# Tuning an antibody against HxpB, swap by swap

HxpB is a hexitol phosphatase from Gammaproteobacteria, and the sequence used here may cover just one domain of it. The site for this antibody Fv combined charged helical surfaces, a short stretch of strand and several loops with accessible backbone.

Target sequence: CCSEVSISPLFRWPNSVCHFMREAVALCKEQGLLVGLASASPLHMLEKVLTMFDLRDSFDALASAEKLPYSKPHPQVYLDCAAKLGVDPLTCVALEDSVNGMIASKAARMRSIVVPAPEAQNDPRFVLANVKLSSLTELTAKDLLG

Starting antibody: VH: QVQLQESGPGLVKPSETLSLTCTVSGFSLSGAQWHWVRQAPGKGLEWLGVIVANGYATYNTPFTSRLTISVDTSKNQFSLKLSSVTAADTAVYYCARVGGMRFDHWGQGTLVTVSS VL: EIVLTQSPDFQSVTPKEKVTITCRASQSIDTELHWYQQKPDQSPKLLIKHASELVSGIPSRFSGSGSGTDFTLTINSLEAEDAATYYCQQYEQYPWTFGQGTKLEIK

Backbone model:
């Protein structure tokens, strides 16, 4: 089964979070999933950041909302990412840290795994997610495969 | 190591269906995109389409009515069928893997000639 | 559909010379372009990824540049083994497309 994984822009997170993102991507690849990045950042910035962290070859598609009329929570960037991956959004799972990202992924009809920032852990809106984790270190293959 | 091997008839009559299979060894079909690309003798490369392991395919526009790409995950194979062929479909046909947004493995290519 | 137009179609080149091949896209593709080398009776080989990144194992005399619509492949000090046909390829959107090719021959 193929899935799209959306991760918030890597360059805005602390170095320790970037390490966990590398581990999350590795887990997805171990399960045989296709991995995409859906972001508001321009494509050249996404490629530059992924190259900086030696993750560019781990991604099978990059989608940018930069030139779209609406960014998250509108689902279009997720739909674009699924199209570039060549997969049905219904077979995708999105990893998100924000309410807007969660909403966008659910509107794209994907499963949504949220890893909220510590200060947002108790936001009741995260009940829309299929899985809520307190840290990426808790992510399992079962969470990805559903 | 990942290896891709095209197989199928090298000669097809006009109006019939060209059918090719790509056998993948050393890697599962999951987690990558599987493409068909062809090259007419003395001409450039032409992208035909892509399929992923769950069966979703995308085709180049002029081929949408004649081309079918399929997967058989139990045999670790993906296939191409091109119907109603003409001499213009004579080409070397490549299967290829895409990982990291680039063609990272190619089959050796197989020449298919469309002739009476 | 994004059309890629290469120039020149053919070039006969003296060894040790610098060779420049251009690729123009019909619309902006940012840096989502690769360069491939193809020798007779062989599958294409990736040289430059993402417009400008040299692939591991490819000689440093190869380089790529450009963004948007105009891209260049450069071979500094051509060697005999570089005689081949070169293709640019965009991956910004499906359908993926290739340039028509540039054939290099040795004088």
């Amino acid at each position: 089964c193929c899935s799209e994984v959306s991760i918030s822009p890597l360059f805005r997170w602390p170095n320790s979070v970037c390490h966990f993102m590398r581990e999350a991507v590795a887990l997805c690849k171990e399960q045989g999933l296709l991995v995409g990045l859906a972001s508001a950042s321009p494509l050249h910035m996404l490629e530059k950041v992924l190259t900086m962290f030696d993750l560019r070859d781990s991604f099978d598609a990059l989608a940018s909302a930069e030139k779209l009329p609406y960014s998250k929570p509108h689902p279009q960037v997720y739909l674009d990412c699924a199209a570039k991956l060549g997969v049905d959004p219904l077979t995708c799972v999105a990893l998100e840290d924000s309410v807007n990202g969660m909403i966008a992924s659910k509107a794209a009809r994907m499963r949504s795994i949220v890893v909220p920032a510590p200060e947002a852990q108790n936001d009741p809106r995260f009940v829309l997610a299929n899985v809520k984790l307190s840290s990426l270190t808790e992510l399992t293959a079962k969470d990805l495969l559903g | 190591q990942v290896q891709l091997q095209e197989s199928g008839p090298g000669l097809v009559k006009p109006s019939e269906t060209l059918s090719l299979t790509c056998t993948v060894s050393g890697f599962s079909l999951s987690g990558a995109q599987w493409h068909w690309v062809r090259q007419a003798p003395g001409k450039g490369l032409e992208w035909l389409g892509v399929i992923v392991a769950n069966g979703y395919a995308t085709y180049n526009t002029p081929f949408t009515s004649r081309l079918t790409i399929s997967v058989d995950t139990s045999k670790n194979q993906f296939s191409l069928k091109l119907s109603s062929v003409t001499a213009a479909d004579t080409a070397v046909y490549y299967c290829a893997r895409v990982g990291g947004m680039r063609f990272d493995h190619w089959g050796q290519g197989t020449l298919v000639t469309v002739s009476s | 559909e994004i059309v890629l137009t290469q120039s020149p179609d053919f070039q006969s080149v003296t060894p040790k010379e610098k060779v420049t091949i251009t690729c123009r896209a019909s619309q902006s593709i940012d840096t989502e372009l690769h360069w491939y080398q193809q020798k007779p009776d062989q599958s294409p080989k990736l040289l430059i990824k993402h417009a400008s990144e040299l692939v591991s194992g490819i000689p440093s005399r190869f380089s790529g540049s450009g963004s948007g619509t105009d891209f260049t492949l450069t071979i500094n000090s051509l060697e005999a083994e570089d005689a081949a046909t070169y293709y640019c390829q965009q991956y910004e959107q499906y359908p993926w497309t290739f340039g028509q090719g540039t054939k290099l021959e040795i004088k």

All structures and binding outcomes here were computed, and none were measured. Antibody residues carry H: or L: for the heavy or light chain, target residues have no prefix, and numbering runs sequentially along each chain.

In the starting model, the heavy chain's binding loops, or CDRs, met the target around G32, D60 and G86. The light chain rested against L43 and formed salt bridges with R56, D57 and K84. Each trial began from the running best, initially this design, and was compared with it.

## Trial 1: H:G31L/L:T31N

The swaps H:G31L/L:T31N were predicted to be severely damaging. In CDR-H1, H:G31 had made a backbone-to-backbone hydrogen bond with G32, while L:T31 in CDR-L1 only grazed E47. The variant could not be placed reliably on the target. Leucine may have obstructed the close approach that glycine allowed, though neither swap was tested alone.

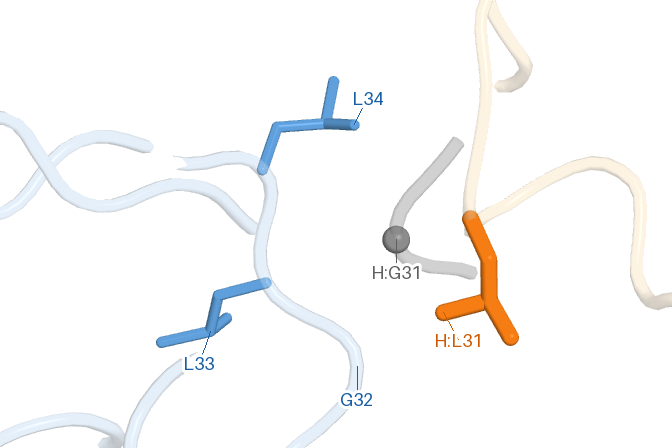
H:G31L beside G32, L33 and L34, with the old side chain gray, the new one orange and target residues blue. These views use one predicted model apiece and draw its polar contacts as dashes; the discussion ignores those that don't recur across predictions.

## Trial 2: L:E53T

L:E53T was predicted to be harmless but brought no gain, so it was not kept. The CDR-L2 glutamate had hydrogen-bonded to T51 and formed a salt bridge with R56, whereas the shorter threonine made no lasting contact. Elsewhere, L:D30 came close to the like-charged E66. The glutamate's interactions apparently contributed little overall.

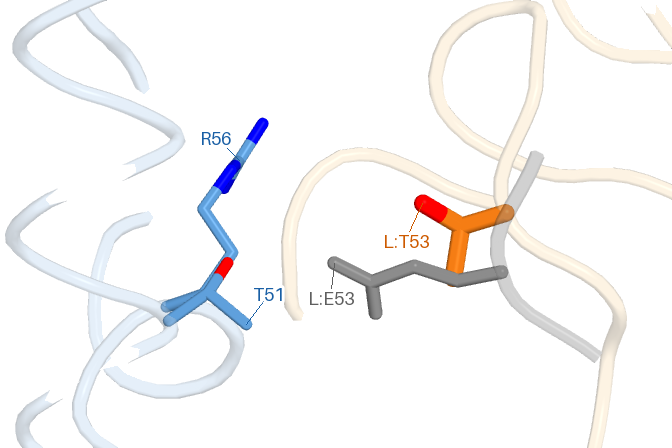
L:E53T with target residues T51 and R56.

## Trial 3: H:G100S/L:E92D

Computed binding went up with H:G100S/L:E92D, and this became the running best. In CDR-H3, glycine had only brushed D57, F59 and D60. Serine nestled against D57 and hydrogen-bonded to its backbone, while its own backbone bonded to D60. In CDR-L3, position L:92 lost its backbone hydrogen bond to K84. A small hydroxyl group finding a backbone partner was a plausible source of the gain, but the two effects were not separated.

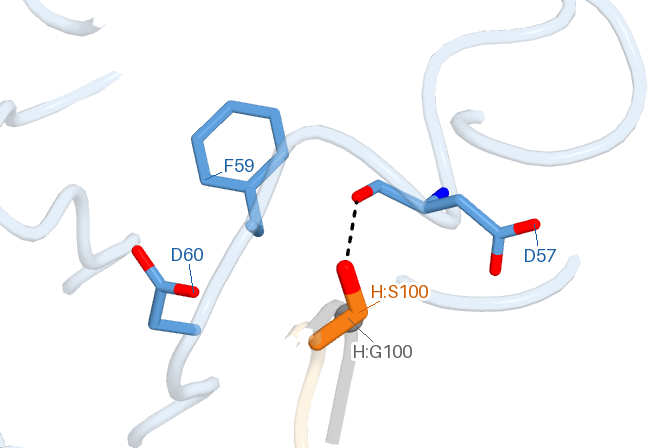
H:G100S beside D57, F59 and D60.

## Trial 4: H:M101S/L:E32Y

H:M101S/L:E32Y scored below the running best. In CDR-H3, methionine's packing against D60 and A61 gave way to a serine hydrogen bond with the D60 backbone. In CDR-L1, tyrosine stayed against L43 and bonded to E47, but could not replace the glutamate's salt bridge with K84. L:Y94 gained contact with G86, while L:T31 lost its bond to E47 and L:H50 its packing on R56. The new bonds seemingly did not repay the lost packing and charge pairing.

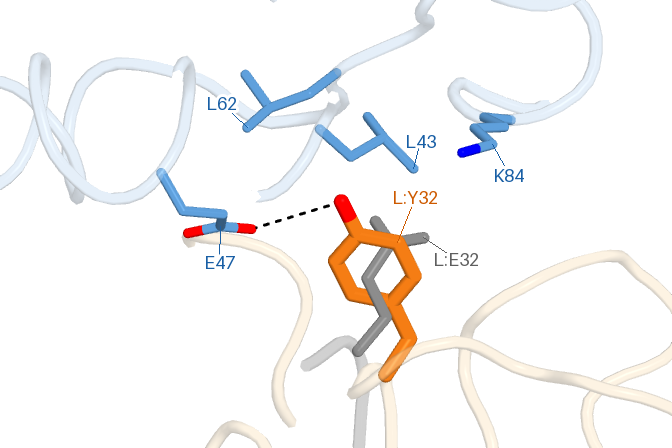
L:E32Y among L43, E47, L62 and K84.

## Trial 5: H:G31L/H:R102H

With H:G31L/H:R102H, computed binding went down sharply. Leucine lost the backbone bond to G32 and merely skimmed that region. In CDR-H3, histidine, shorter than arginine and mostly neutral, gave up the salt bridge with D57. The H:S100 bond to D60, the L:T31 bond to E47 and the L:E32 bridge to K84 also disappeared, suggesting a disturbance across both chains.

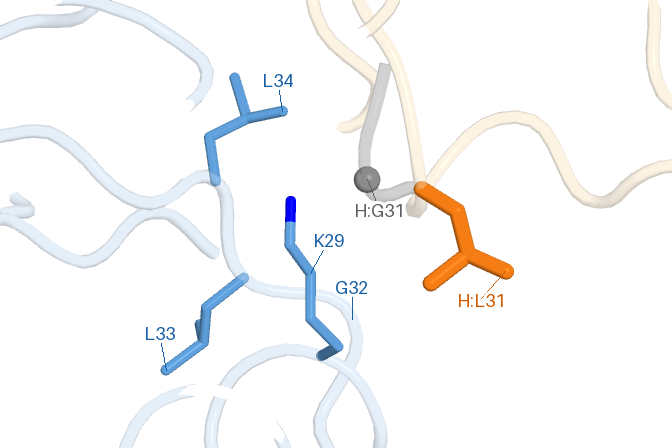
H:G31L with K29, G32, L33 and L34.

## Trial 6: H:N54P/H:Y56F

The CDR-H2 pair H:N54P/H:Y56F was predicted to be very harmful. Position H:54 stayed at the fringe of the interface, and phenylalanine lay against G86, V87 and D88 just as tyrosine had. The contacts did not explain the drop, although proline's rigid backbone could have strained the loop.

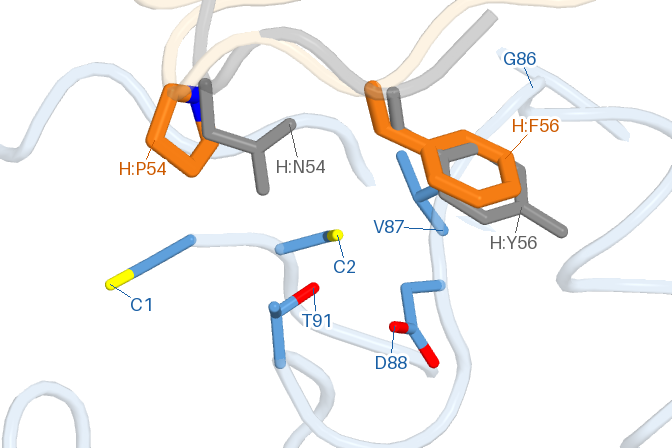
H:Y56F and H:N54P near C1, C2, G86, V87, D88 and T91.

## Trial 7: H:N54F/L:Y94M

H:N54F/L:Y94M scored far below the running best. Phenylalanine packed against V87 and T91, where asparagine had hardly engaged the target. In CDR-L3, however, tyrosine's packing on A83 dwindled to glancing contact with methionine. Losing the ring, the asparagine or both may have outweighed the added hydrophobic contact.

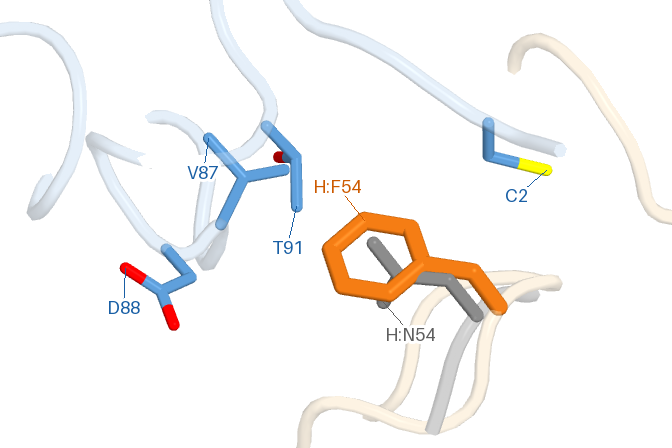
H:N54F beside C2, V87, D88 and T91.

## Trial 8: H:A32N/H:V52N

Computed binding went down with H:A32N/H:V52N. In CDR-H1, position H:32 scarcely reached L34 before or after. In CDR-H2, valine's packing against V87 was exchanged for an asparagine hydrogen bond to the G86 backbone. A polar amide pays a price for leaving water, so it may have been a poorer neighbour for the nonpolar V87.

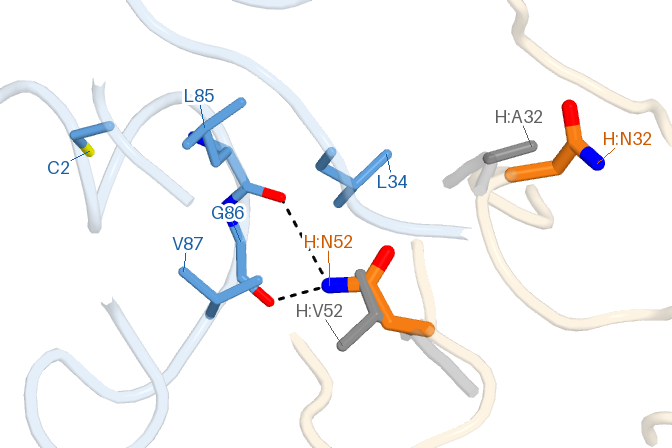
H:V52N and H:A32N with C2, L34, L85, G86 and V87.

## Trial 9: H:Q33K/L:D92Y

H:Q33K/L:D92Y was predicted to be highly damaging. The CDR-H1 glutamine had hydrogen-bonded to the L85 backbone, and L:D92 had sat at the edge of K84. No trustworthy arrangement emerged for the variant, leaving it unclear whether the lysine, the bulky tyrosine or both were responsible.

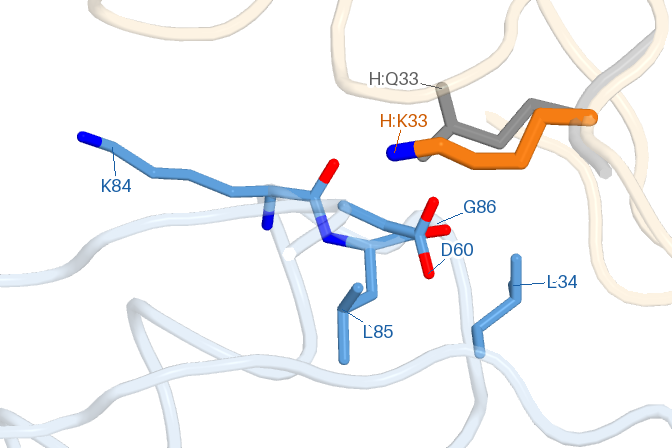
H:Q33K laid onto the earlier design's pose, near L34, D60, K84, L85 and G86.

## Trial 10: H:N54I/L:Y94R

After H:N54I/L:Y94R, computed binding went down steeply. Isoleucine at the previously peripheral H:54 leaned on C1, and arginine replaced tyrosine's packing on A83 with a hydrogen bond to the K84 backbone. H:Y56 also lost its packing against G86. As in trial 7, new contacts did not compensate, which suggested that at least one original side chain suited its position better.

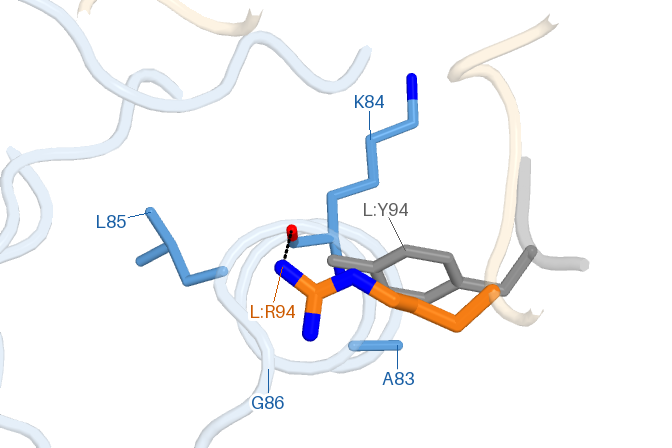
L:Y94R beside A83, K84, L85 and G86.

## Trial 11: H:S30R/L:E53Q

H:S30R/L:E53Q was predicted to be advantageous, and both swaps were carried forward. In CDR-H1, serine had rested on G32, whereas the longer arginine hydrogen-bonded to the backbone of Q31. Glutamine at L:53 gave up the R56 salt bridge, and L:T31 lost its bond to E47. Since removing that bridge had made little difference in trial 2, arginine was the likelier contributor, though it was not isolated.

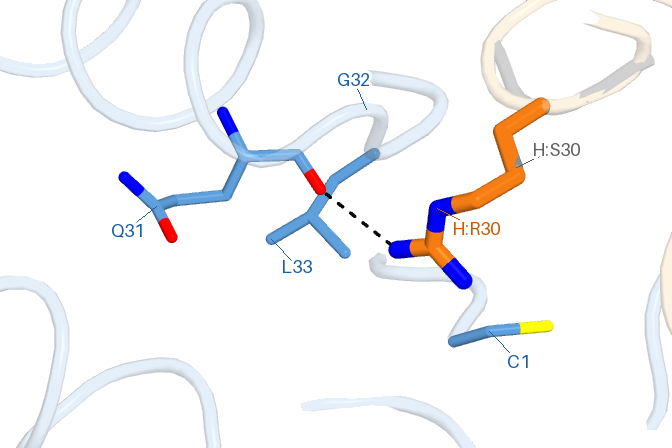
H:S30R with C1, Q31, G32 and L33.

## Trial 12: H:Q33Y/L:D30L

The H:Q33Y/L:D30L variant scored far below the new running best. Glutamine had bonded to the backbone of K84 and L85, while the CDR-L1 aspartate had packed on L43 and paired with K67. The variant's binding position was too uncertain to interpret. A rigid ring may have fitted poorly at H:33, and leucine offered no charge for K67.

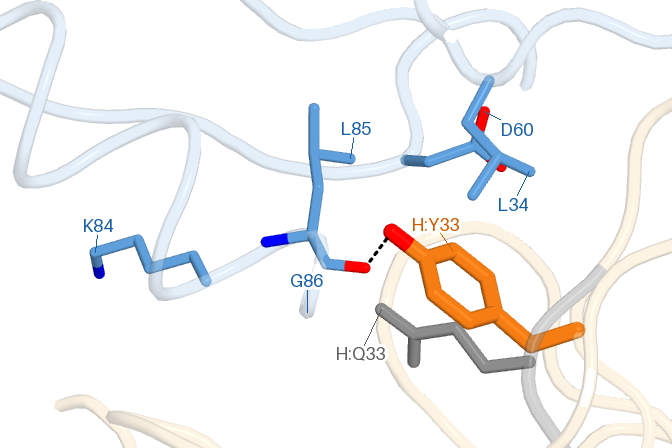
H:Q33Y among L34, D60, K84, L85 and G86.

## Trial 13: H:G31D

On its own, H:G31D was predicted to be strongly harmful. The backbone bond with G32 vanished, and aspartate found no stable partner. Across the interface, L:D30 traded its K67 salt bridge for a bond to the H44 backbone. Together with the leucine variants, this suggested that H:31 needed glycine's small size or backbone flexibility.

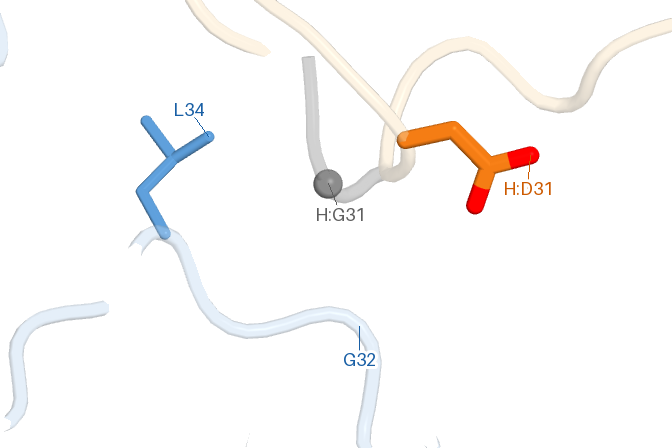
H:G31D beside G32 and L34.

## Trial 14: L:K49E/L:Y94E

Computed binding went far down with L:K49E/L:Y94E. The framework residue L:K49 had formed a salt bridge with D57, and L:Y94 had lain against A83 and K84 while bonding to the K84 backbone. The variant yielded no dependable model of the complex. Repulsion from D57 and loss of aromatic packing were both plausible causes.

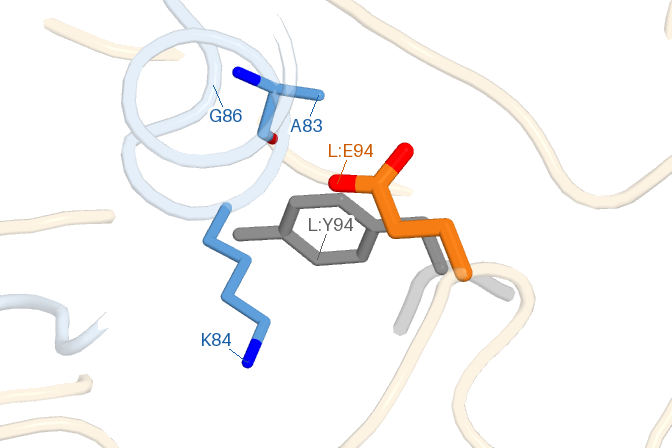
L:Y94E with A83, K84 and G86.

## Trial 15: H:R30K

H:R30K was predicted to be tolerated, with essentially no change, so arginine stayed. Lysine packed on G32 instead of bonding to the Q31 backbone. L:D30 also lost its bridge to K67, and L:Y94 its packing on A83. The Q31 bond therefore looked dispensable, and a long, positive side chain may have been enough.

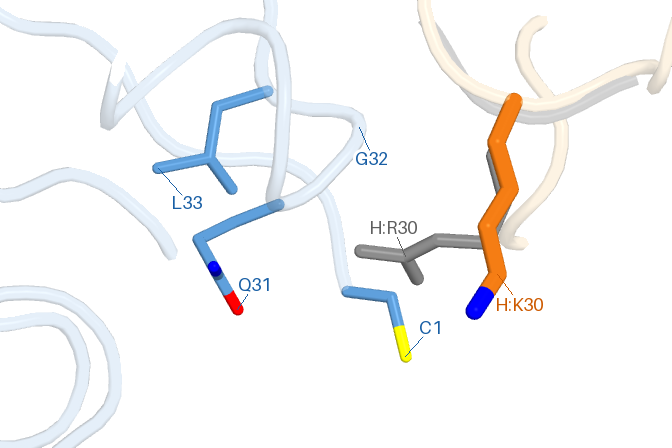
H:R30K near C1, Q31, G32 and L33.

## Trial 16: H:Q33R

The single swap H:Q33R scored above the running best and was kept. Arginine preserved glutamine's hydrogen bonds to the K84 and L85 backbone, also bonded to the D60 backbone, and packed against L34, D60 and L85. L:T31 regained its bond to E47, and L:Y94 shifted from A83 to G86.

Arginine's broad guanidinium group can donate hydrogen bonds in several directions, which probably let it link the helix end to the D60 loop. Lysine has the same charge without that geometry, a possible factor in trial 9, although a second swap clouded that comparison.

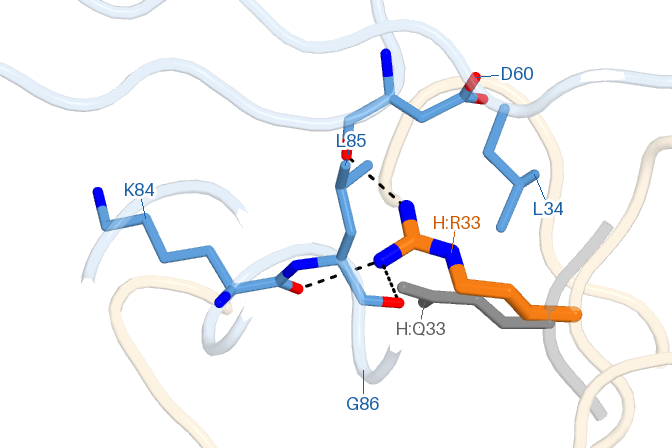
H:Q33R among L34, D60, K84, L85 and G86.

## Trial 17: H:T58Q/L:H50Y

H:T58Q/L:H50Y was predicted to be very damaging. Position H:58 in CDR-H2 remained marginal, near G86. In CDR-L2, tyrosine kept histidine's packing on R56 and added a hydrogen bond to D57. However, H:R33 lost its bond to L85, L:T31 its bond to E47, and L:Y94 its packing on G86. The larger side chains may have nudged the antibody out of alignment.

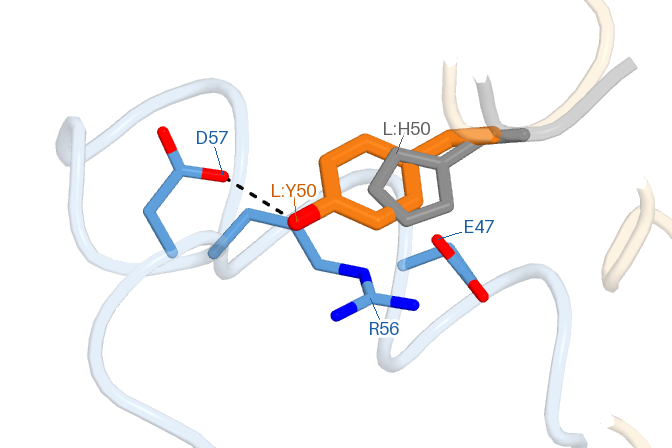
L:H50Y beside E47, R56 and D57.

## The final design: H:S30R/H:Q33R/H:G100S/L:E53Q/L:E92D

The overall best came from trial 16 and included the swaps from trials 3 and 11. It scored far above the starting antibody, and its interface was predicted with confidence.

Final antibody: VH: QVQLQESGPGLVKPSETLSLTCTVSGFSLRGARWHWVRQAPGKGLEWLGVIVANGYATYNTPFTSRLTISVDTSKNQFSLKLSSVTAADTAVYYCARVGSMRFDHWGQGTLVTVSS VL: EIVLTQSPDFQSVTPKEKVTITCRASQSIDTELHWYQQKPDQSPKLLIKHASQLVSGIPSRFSGSGSGTDFTLTINSLEAEDAATYYCQQYDQYPWTFGQGTKLEIK

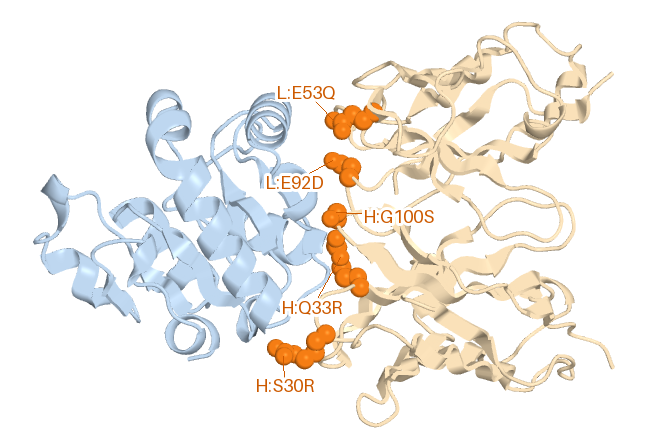
The final complex, with the target pale blue, the antibody pale orange and side chains that differ from the start as orange spheres.

## What HxpB wanted from a binder

The predictions favored heavy-chain side chains that hydrogen-bonded to the target's backbone while leaving existing packing intact. Arginine at H:33, reaching D60, K84 and L85, had the clearest support. Serine at H:100 beside D57 and arginine at H:30 beside Q31 fitted the pattern, although each arrived with a second swap, and lysine served about equally at H:30. At H:31, the predictions favored glycine, bonded to the G32 backbone.

The favored design also matched the site's charges, with H:R102 and L:K49 facing D57, L:E32 and L:D92 facing K84, and L:D30 facing K67. It retained nonpolar or ring-shaped side chains for packing: H:V52, H:Y56 and L:Y94 along the G86 loop, H:M101 against D60 and A61, and L:H50 against R56. Position L:53 accepted neutral polar residues.

The clearest thing to avoid was replacing H:G31. Paired swaps also argued, less directly, against changing H:N54 or L:Y94, putting lysine or tyrosine at H:33, and removing the charged partners of D57 and K84. Several variants gained a contact and still scored lower, so a new hydrogen bond had to be weighed against the packing and charge pairing it displaced.